Mutating a minibinder against a Rothia DUF3710 domain-containing protein

Target, the DUF3710 domain-containing protein from Rothia: MFGRKKKEKEEVASAPEQAETTETKEEKEAAAVQTPGEFDRSNGPWDIDEIDVDENYIDFGSMRIRMIDGLNMRLDVEQKSQQMVAVTLTKGNNSLQVQAFAAPKSTGIWDDIRAEIADSVRKQGGTVEIRDAGLGREMISKLPAKTKDGRKGFRVARFVGVDGPRWFLRGVYSGDAALRPADAAEMEEIFRSIVVVRGEDPRPPRDLLPMTVPASIREAQEANKQAEEKKTLDMPERGPEIAEVR

Starting binder: MDFFDDLFDLDDFFDFDDEDYEILKSKDNFDEIYRYLRENDLIGNIDYLMARDLLSNTFGVMIYIDVRFPNKDGGIEVEETTDGSGPSFVPADE

Structure prediction before any mutation:
């Protein structure tokens, strides 16, 4: 007599994996609910429609990232195009590179992408370990490596991925967070705080979502250039510089 | 141990000559550089991320803007660099 009404609701969710071939049908909220990721995003990372960002968030276009004391950012920019392609978040000895990609409405892509990365690592002579952790299914890659002085070892990277509505957010840990799960907790909270802005423009699945260097950072770069130019103009050009060292 | 100046020796991982260098230098992004290296067997047993970090200064393709937020009142400090950093190195006997 003890019925489990909870079971009846779960049956719908267990069916499909191949929806992307025949089921481009609906752009509704149901597609977001049916993102087949193993990961529960109720505590992030967020879609822009799921959270209100405040002035503590930095706008990188397709991503919003919260300013946090002691968090440093490295922006990866292609020099010719000036296209921003990644951001690496660093706190202490922990680093996390993040990128966001377009994804189908009806299916997650992390499982397929993870399998492709694993195959590439193995073909390059490395090994992978797949486990479930705080951000869901993750992959640790190890590639044989040597230092300049001939010490043998491995380059280790820890890949995490979260499927969202029409996007996929990828993280690559390095440092202590890649090596020890206990050291990953703070970086995991930072990753969960990321907000993805998919936008409405059509994009092929797996395309990198556009990122931009914020105006405030460009203004700081310009200010540095002007200060360096002013410093050069104020220097004497003659030989008495030696006397000034004192 | 977080020594960026202990980068791996490029000759251990790459086997491109002057002709290849000029072709690689003409590429617009690192994906094209990496693809050329793989398709022509000019790259050793390393992954994409390691290759990108090792070659960050070689072809002038990437720049890095290091950003620090020392306070919440808008003090933004930036530094531009070409020196990439890669995944963690773990010695074999650790």
């Amino acid at each position: 007599m003890f019925g489990r009404k909870k079971k009846e609701k779960e049956e719908v969710a267990s069916a499909p994996e191949q929806a992307e071939t025949t089921e481009t049908k609906e752009e509704k909220e149901a597609a977001a609910v049916q993102t087949p990721g193993e990961f529960d995003r109720s505590n992030g990372p967020w879609d822009i429609d799921e959270i209100d960002v405040d002035e503590n968030y930095i706008d990188f276009g397709s991503m919003r990232i919260r300013m946090i004391d002691g968090l440093n950012m490295r922006l990866d920019v292609e020099q010719k195009s000036q296209q921003m392609v990644a951001v690496t978040l660093t706190k202490g000895n922990n680093s996390l590179q993040v990128q966001a990609f377009a994804a189908p409405k009806s299916t997650g892509i992390w499982d397929d992408i993870r399998a492709e990365i694993a195959d590439s690592v193995r073909k390059q002579g490395g090994t992978v370990e797949i486990r479930d952790a705080g951000l869901g299914r993750e992959m640790i890659s190890k590639l044989p490596a040597k230092t300049k002085d001939g010490r043998k070892g491995f380059r280790v990277a820890r890949f995490v991925g979260v499927d969202g509505p029409r996007w996929f957010l990828r993280g690559v840990y390095s440092g202590d967070a890649a090596l020890r799960p206990a050291d990953a907790a703070e970086m995991e909270e930072i990753f969960r705080s990321i907000v993805v802005v998919r936008g409405e423009d059509p994009r092929p699945p797996r395309d990198l979502l556009p990122m931009t260097v914020p105006a405030s950072i460009r203004e700081a770069q310009e200010a540095n250039k002007q200060a360096e130019e002013k410093k050069t103009l104020d220097m004497p050009e003659r030989g008495p510089e030696i006397a000034e060292v004192r | 141990m977080d020594f960026f100046d202990d980068l791996f020796d490029l000759d251990d991982f790459f086997d491109f000559d002057d002709e290849d260098y000029e072709i690689l230098k003409s590429k617009d992004n690192f994906d094209e550089i990496y693809r050329y290296l793989r398709e022509n067997d000019l790259i050793g047993n390393i992954d994409y991320l390691m290759a990108r970090d090792l070659l960050s200064n070689t072809f002038g393709v990437m720049i890095y803007i290091d950003v620090r937020f020392p306070n919440k009142d808008g003090g933004i400090e930036v530094e531009e660099t070409t020196d990439g950093s890669g995944p963690s190195f773990v010695p074999a006997d650790e």

Every structure and binding outcome below was computed from a predicted complex, and none was measured.

The first design made the binder mutations S88D+F89R. Loop residue Ser88 had hydrogen-bonded to the backbone of target Val156 and Gly175, while strand residue Phe89 lay against target Ala145, Thr147, Lys152 and Gly153. The design ranked level with the starting binder, which remained the template. The pose shifted, and both new residues only grazed target Arg155. The contacts did not explain why these losses cost nothing.

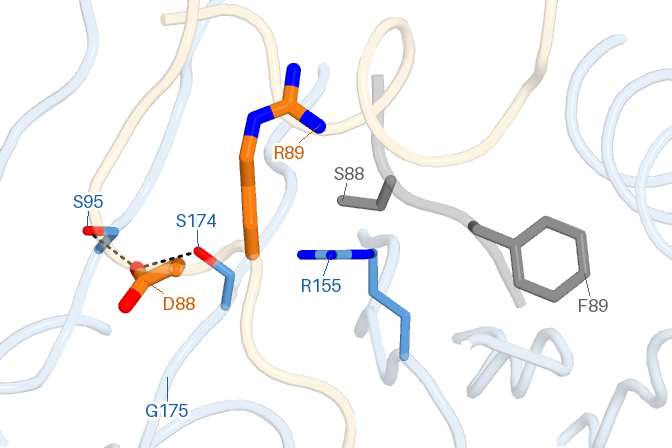
S88D+F89R near target Ser95, Arg155, Ser174 and Gly175, with the old binder overlaid on the new pose, old side chains gray, new ones orange and target residues blue. Dashes in these pictures mark polar contacts in a single prediction; the text follows the consensus of the predictions, so the two can differ.

In R38L+V67Y, the binder's helical Arg38 had no steady target partner, whereas strand residue Val67 paired its backbone with target Met73 and touched Leu75 and Ile217. This design underperformed in silico and was dropped. No reliable pose emerged, but tyrosine may have been too large for valine's hydrophobic site.

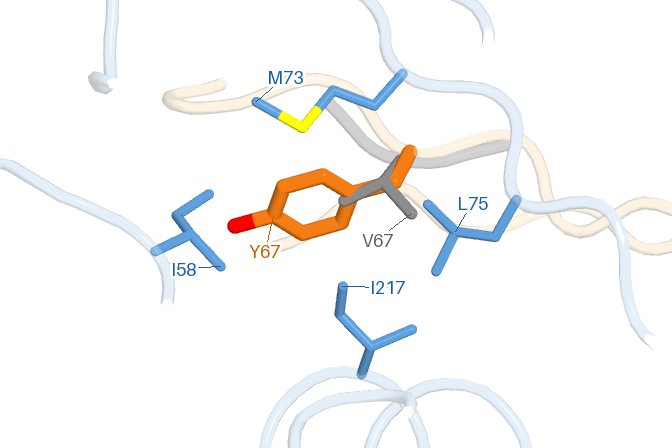
V67Y with target Ile58, Met73, Leu75 and Ile217.

Next came V61R+E79P. The binder's loop residue Val61 had shared a backbone hydrogen bond with target Gln79, and its Glu79, in the second strand, made no lasting contact. The pair was predicted to be harmful, and the complex could not be modelled confidently. Proline lacks a backbone amide hydrogen and may have disrupted the strand, though arginine could also have contributed.

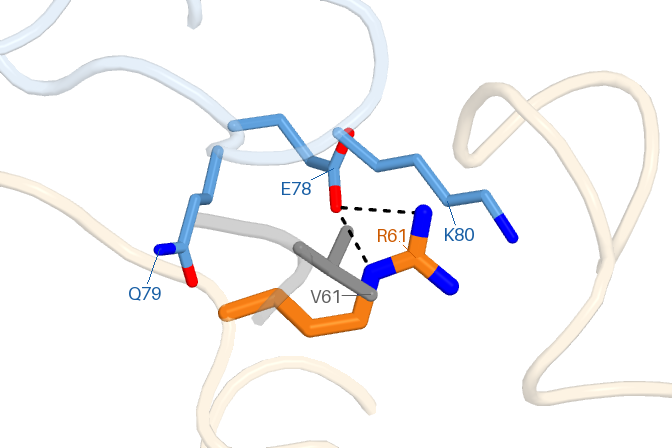
V61R with target Glu78, Gln79 and Lys80.

D53N+I63Y replaced the binder's helical Asp53, which formed a salt bridge with target Arg155, and strand residue Ile63, which rested on target Val77 and Gln79. The mutations were predicted to be harmless but were not kept. Asn53 merely brushed target Gln99, while Tyr63 preserved the old contacts and added a hydrogen bond to target Gln82. That gain may have offset the lost salt bridge.

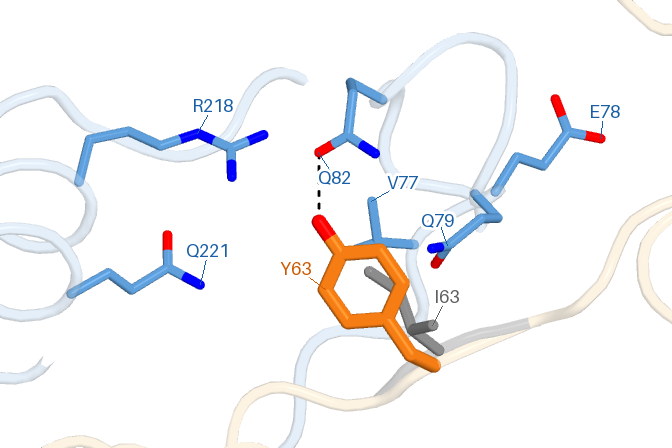
I63Y with target Val77, Glu78, Gln79, Gln82, Arg218 and Gln221.

Before N29E+E80Y, the binder's loop residue Asn29 had grazed target Glu78, and strand residue Glu80 had hydrogen-bonded to target Gln221. The design ranked far lower, with no dependable pose. Placing an acid near the target's glutamate and disturbing the hydrogen bond were both plausible causes.

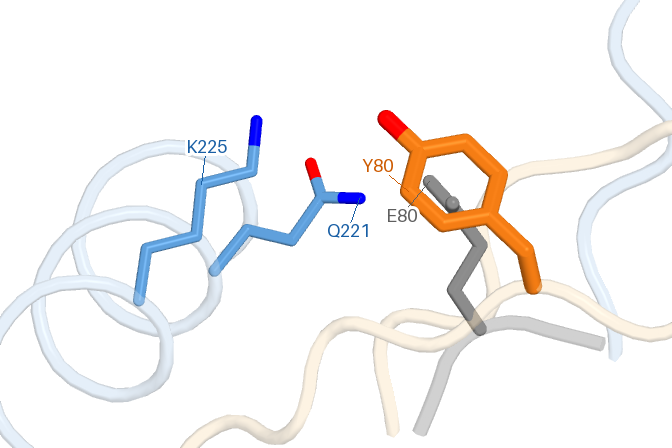
E80Y, overlaid on the template's pose, with target Gln221 and Lys225.

F13I+V67T changed the binder's Phe13, a loop residue without a steady contact, and returned to Val67, beside target Leu75 and Ile217. It was computed to be unfavorable, and its placement was uncertain. Threonine resembles valine in shape but carries a hydroxyl, which is costly to bury. Together with the tyrosine result, this suggested a preference for a compact nonpolar residue, although neither mutation was tested alone.

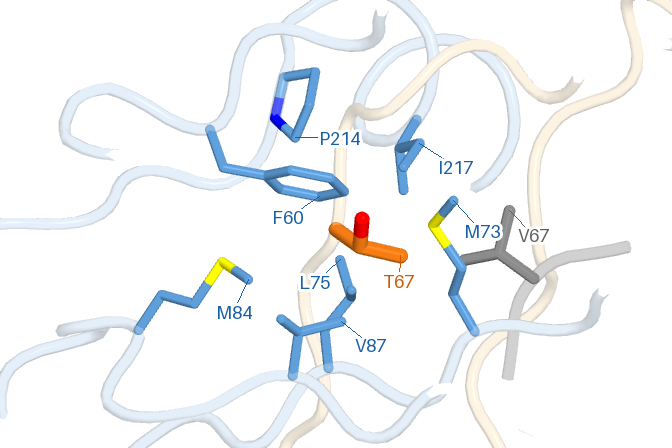
V67T, overlaid on the template's pose, with target Phe60, Met73, Leu75, Met84, Val87, Pro214 and Ile217.

G84P+S88T altered a binder loop in which Gly84 lightly touched target Arg74 and Ser88 bonded to target Val156 and Gly175. It outperformed the template by a wide margin in silico and replaced it. Thr88 kept serine's hydrogen bonds and also packed against target Leu179, while Pro84 still only skimmed the arginine. Elsewhere, binder Asp5, Leu7 and Lys27 gained contacts with target Lys148, Thr147 and Lys80, respectively. Threonine's extra methyl group probably improved packing, and proline may have stiffened the loop, but their shares could not be separated.

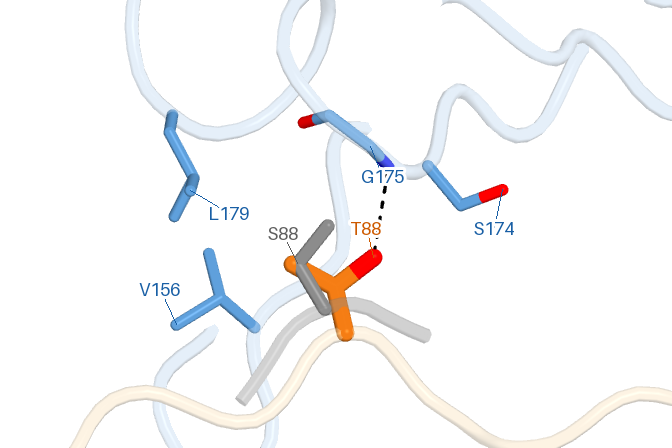
S88T with target Val156, Ser174, Gly175 and Leu179.

On this template, I46H+N71D changed binder loop residues Ile46 and Asn71, which grazed target Gln124 and Asp69, respectively. The pair was predicted to be very harmful. His46 made only faint contact with target Ser120 and Gln124, and Asp71 had no steady partner. Binder Asp31 approached the like-charged target Glu78, and the recently gained hydrogen bonds to target Lys148 and Lys80 disappeared, so the penalty may have arisen away from the mutations.

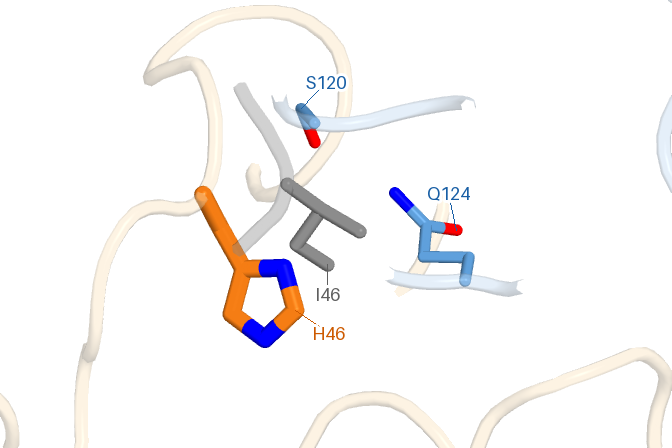
I46H with target Ser120 and Gln124, the old binder overlaid on the new pose.

D28Q+I46F also involved binder loops, where Asp28 now only brushed target Lys80 and Ile46 skimmed target Gln124. The result ranked far below the template. Locally, Gln28 hydrogen-bonded to the lysine, and Phe46 lay against the glutamine while its backbone bonded to target Ser120. However, binder Asp5, Lys27 and Met50 lost their contacts with target Lys148, Lys80 and Arg155, as they had with His46. A ring at position 46 may have unsettled the wider interface.

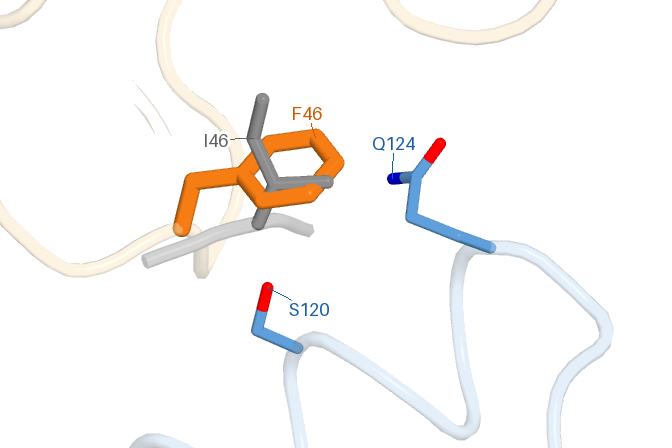
I46F with target Ser120 and Gln124, the old binder overlaid on the new pose.

In G60T+S85E, the binder loop residues replaced were Gly60, in slight contact with target Gln79, and Ser85, hydrogen-bonded to target Arg74. The design underperformed heavily in silico and gave no trustworthy pose. Despite its complementary charge, glutamate may have been too long to take serine's place, though an effect of Thr60 could not be excluded.

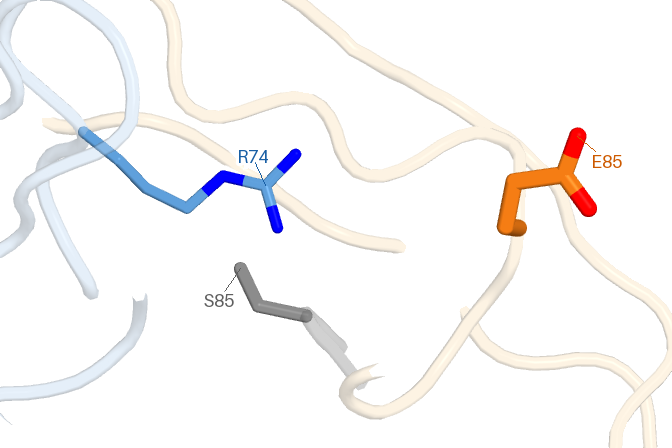
S85E, overlaid on the template's pose, with target Arg74.

T58Y+G60I changed the binder's Thr58, a third-helix residue with no steady contact, along with Gly60 near target Gln79. It ranked higher and became the template. Ile60 packed against target Glu78, while Tyr58 still had no regular partner. The pose shifted, bringing binder Met1 onto target Phe159 and Val172 and binder Phe3 onto target Ser141, at the expense of contacts made by binder Asp5, Leu7 and Phe8. Isoleucine's packing and the reseated N-terminus probably helped, but neither mutation could be credited alone.

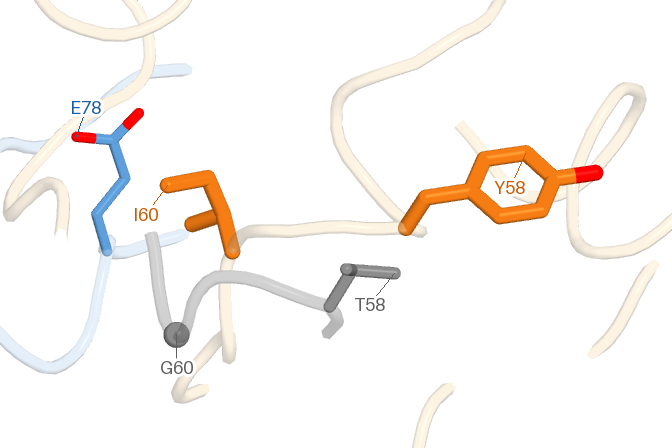
T58Y+G60I with target Glu78, the old binder overlaid on the new pose.

Y48F+L54T fell in the binder's third helix, where Tyr48 lay against target Arg206, Asp207 and Leu208, and Leu54 grazed target Ser120 and Gln124. It was computed to be strongly unfavorable, leaving the pose unresolved. The tyrosine hydroxyl may have mattered, or threonine, which branches close to the backbone, may have weakened the helix.

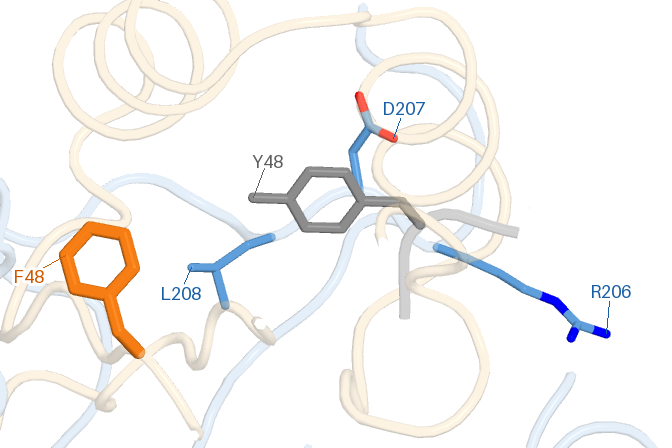
Y48F, overlaid on the template's pose, with target Arg206, Asp207 and Leu208.

M50W+I65F enlarged the binder's helical Met50, which touched target Glu116 and Ile117, and strand residue Ile65, which sat among target Leu75, Val77, Val213 and Gln221. The ranking was essentially unchanged, so the template stayed. Phe65 retained isoleucine's partners, and Trp50 kept target Ile117 while hydrogen-bonding to Ser120. Both sites seemed to accept more bulk, with any gain perhaps cancelled by lost polar contacts to target Asn224 and Arg151.

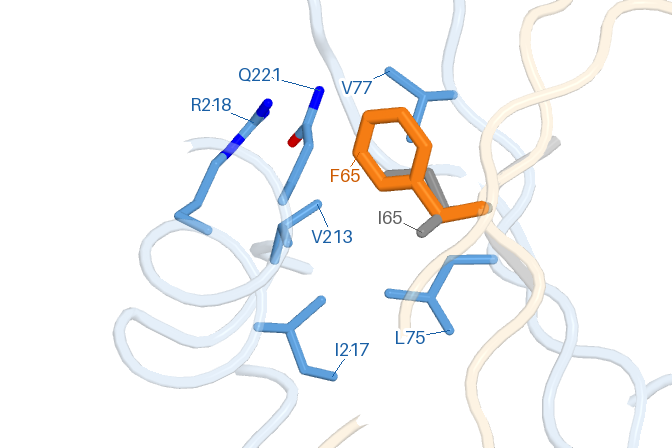
I65F with target Leu75, Val77, Val213, Ile217, Arg218 and Gln221.

With I60Y+Y64H, the binder exchanged Ile60, against target Glu78, and strand residue Tyr64, against target Arg74 and Asp76. This design ranked much lower. His64 stayed on the arginine and hydrogen-bonded to the aspartate, but Tyr60 found no steady partner, and the contacts recently gained by binder Met1 and Phe3 vanished. This fitted the idea that isoleucine supported the shifted pose, without clearing His64 of blame.

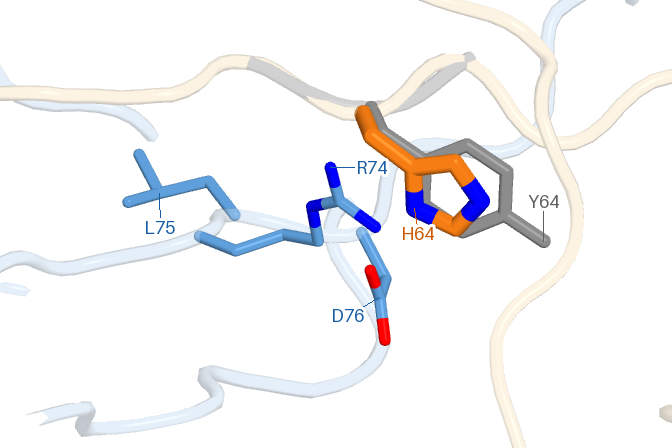
Y64H with target Arg74, Leu75 and Asp76.

D53W+L54T changed neighbors in the binder's third helix: Asp53, by now salt-bridged to target Arg170, and Leu54, near target Ser120 and Gln124. The combination was predicted to be highly harmful. Trp53 packed against target Ile117 and Phe159, Thr54 had no steady contact, and binder Met1 lost its hold on that phenylalanine. Tryptophan may have displaced the N-terminus as well as removing the salt bridge. Both designs containing L54T fell sharply, so a weakened helix was another candidate.

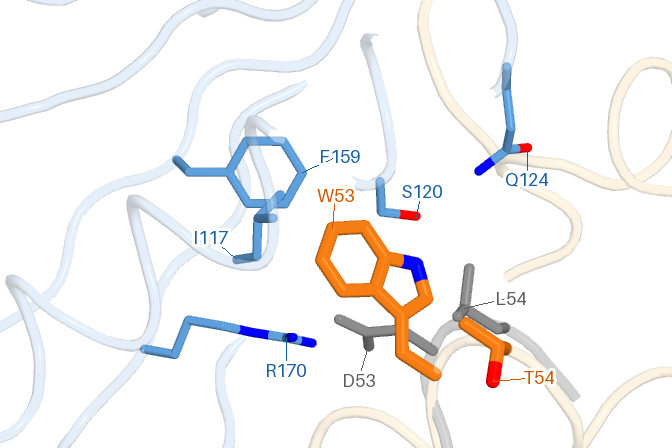
D53W+L54T with target Ile117, Ser120, Gln124, Phe159 and Arg170.

The best design overall carried T58Y+G60I+G84P+S88T, ranked far higher than the start and had a confidently predicted interface: MDFFDDLFDLDDFFDFDDEDYEILKSKDNFDEIYRYLRENDLIGNIDYLMARDLLSNYFIVMIYIDVRFPNKDGGIEVEETTDPSGPTFVPADE

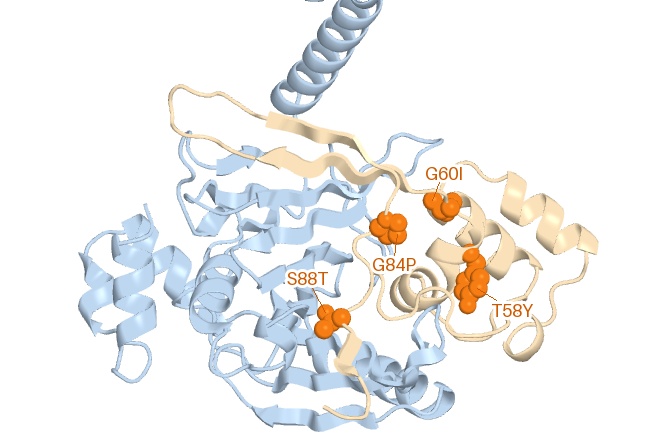
The whole final complex, with the target pale blue, the binder pale orange and the side chains of T58Y+G60I+G84P+S88T as orange spheres.

The predictions favored a binder that paired its backbone with two stretches of the target. Along target Met73 to Gln79, binder Val61, Ile63, Ile65 and Val67 combined backbone hydrogen bonds with nonpolar packing. Aromatic rings were tolerated at binder positions 63 and 65, whereas 67 appeared to need a small hydrophobic residue, and isoleucine fared best at 60. Along target Lys152 to Val156, binder Thr88, Val90 and Ala92 supplied the pairing, with Thr88 and Val90 covering target Leu179. Threonine at 88 was favored together with proline at 84.

Elsewhere, the preferred model set the binder's hydrophobic Met1, Phe3 and Phe4 on the target surface around Val121, Leu143 and Phe159, laid binder Tyr48 on the target loop at Arg206, and matched binder Asp53 and Asp66 to target Arg170 and Arg74. The predictions argued against rings at binder position 46, threonine at 54, proline at 79 and replacing the hydrogen-bonding Glu80 or Ser85, though each warning came from paired mutations. New local contacts often brought no predicted benefit when established ones were lost elsewhere.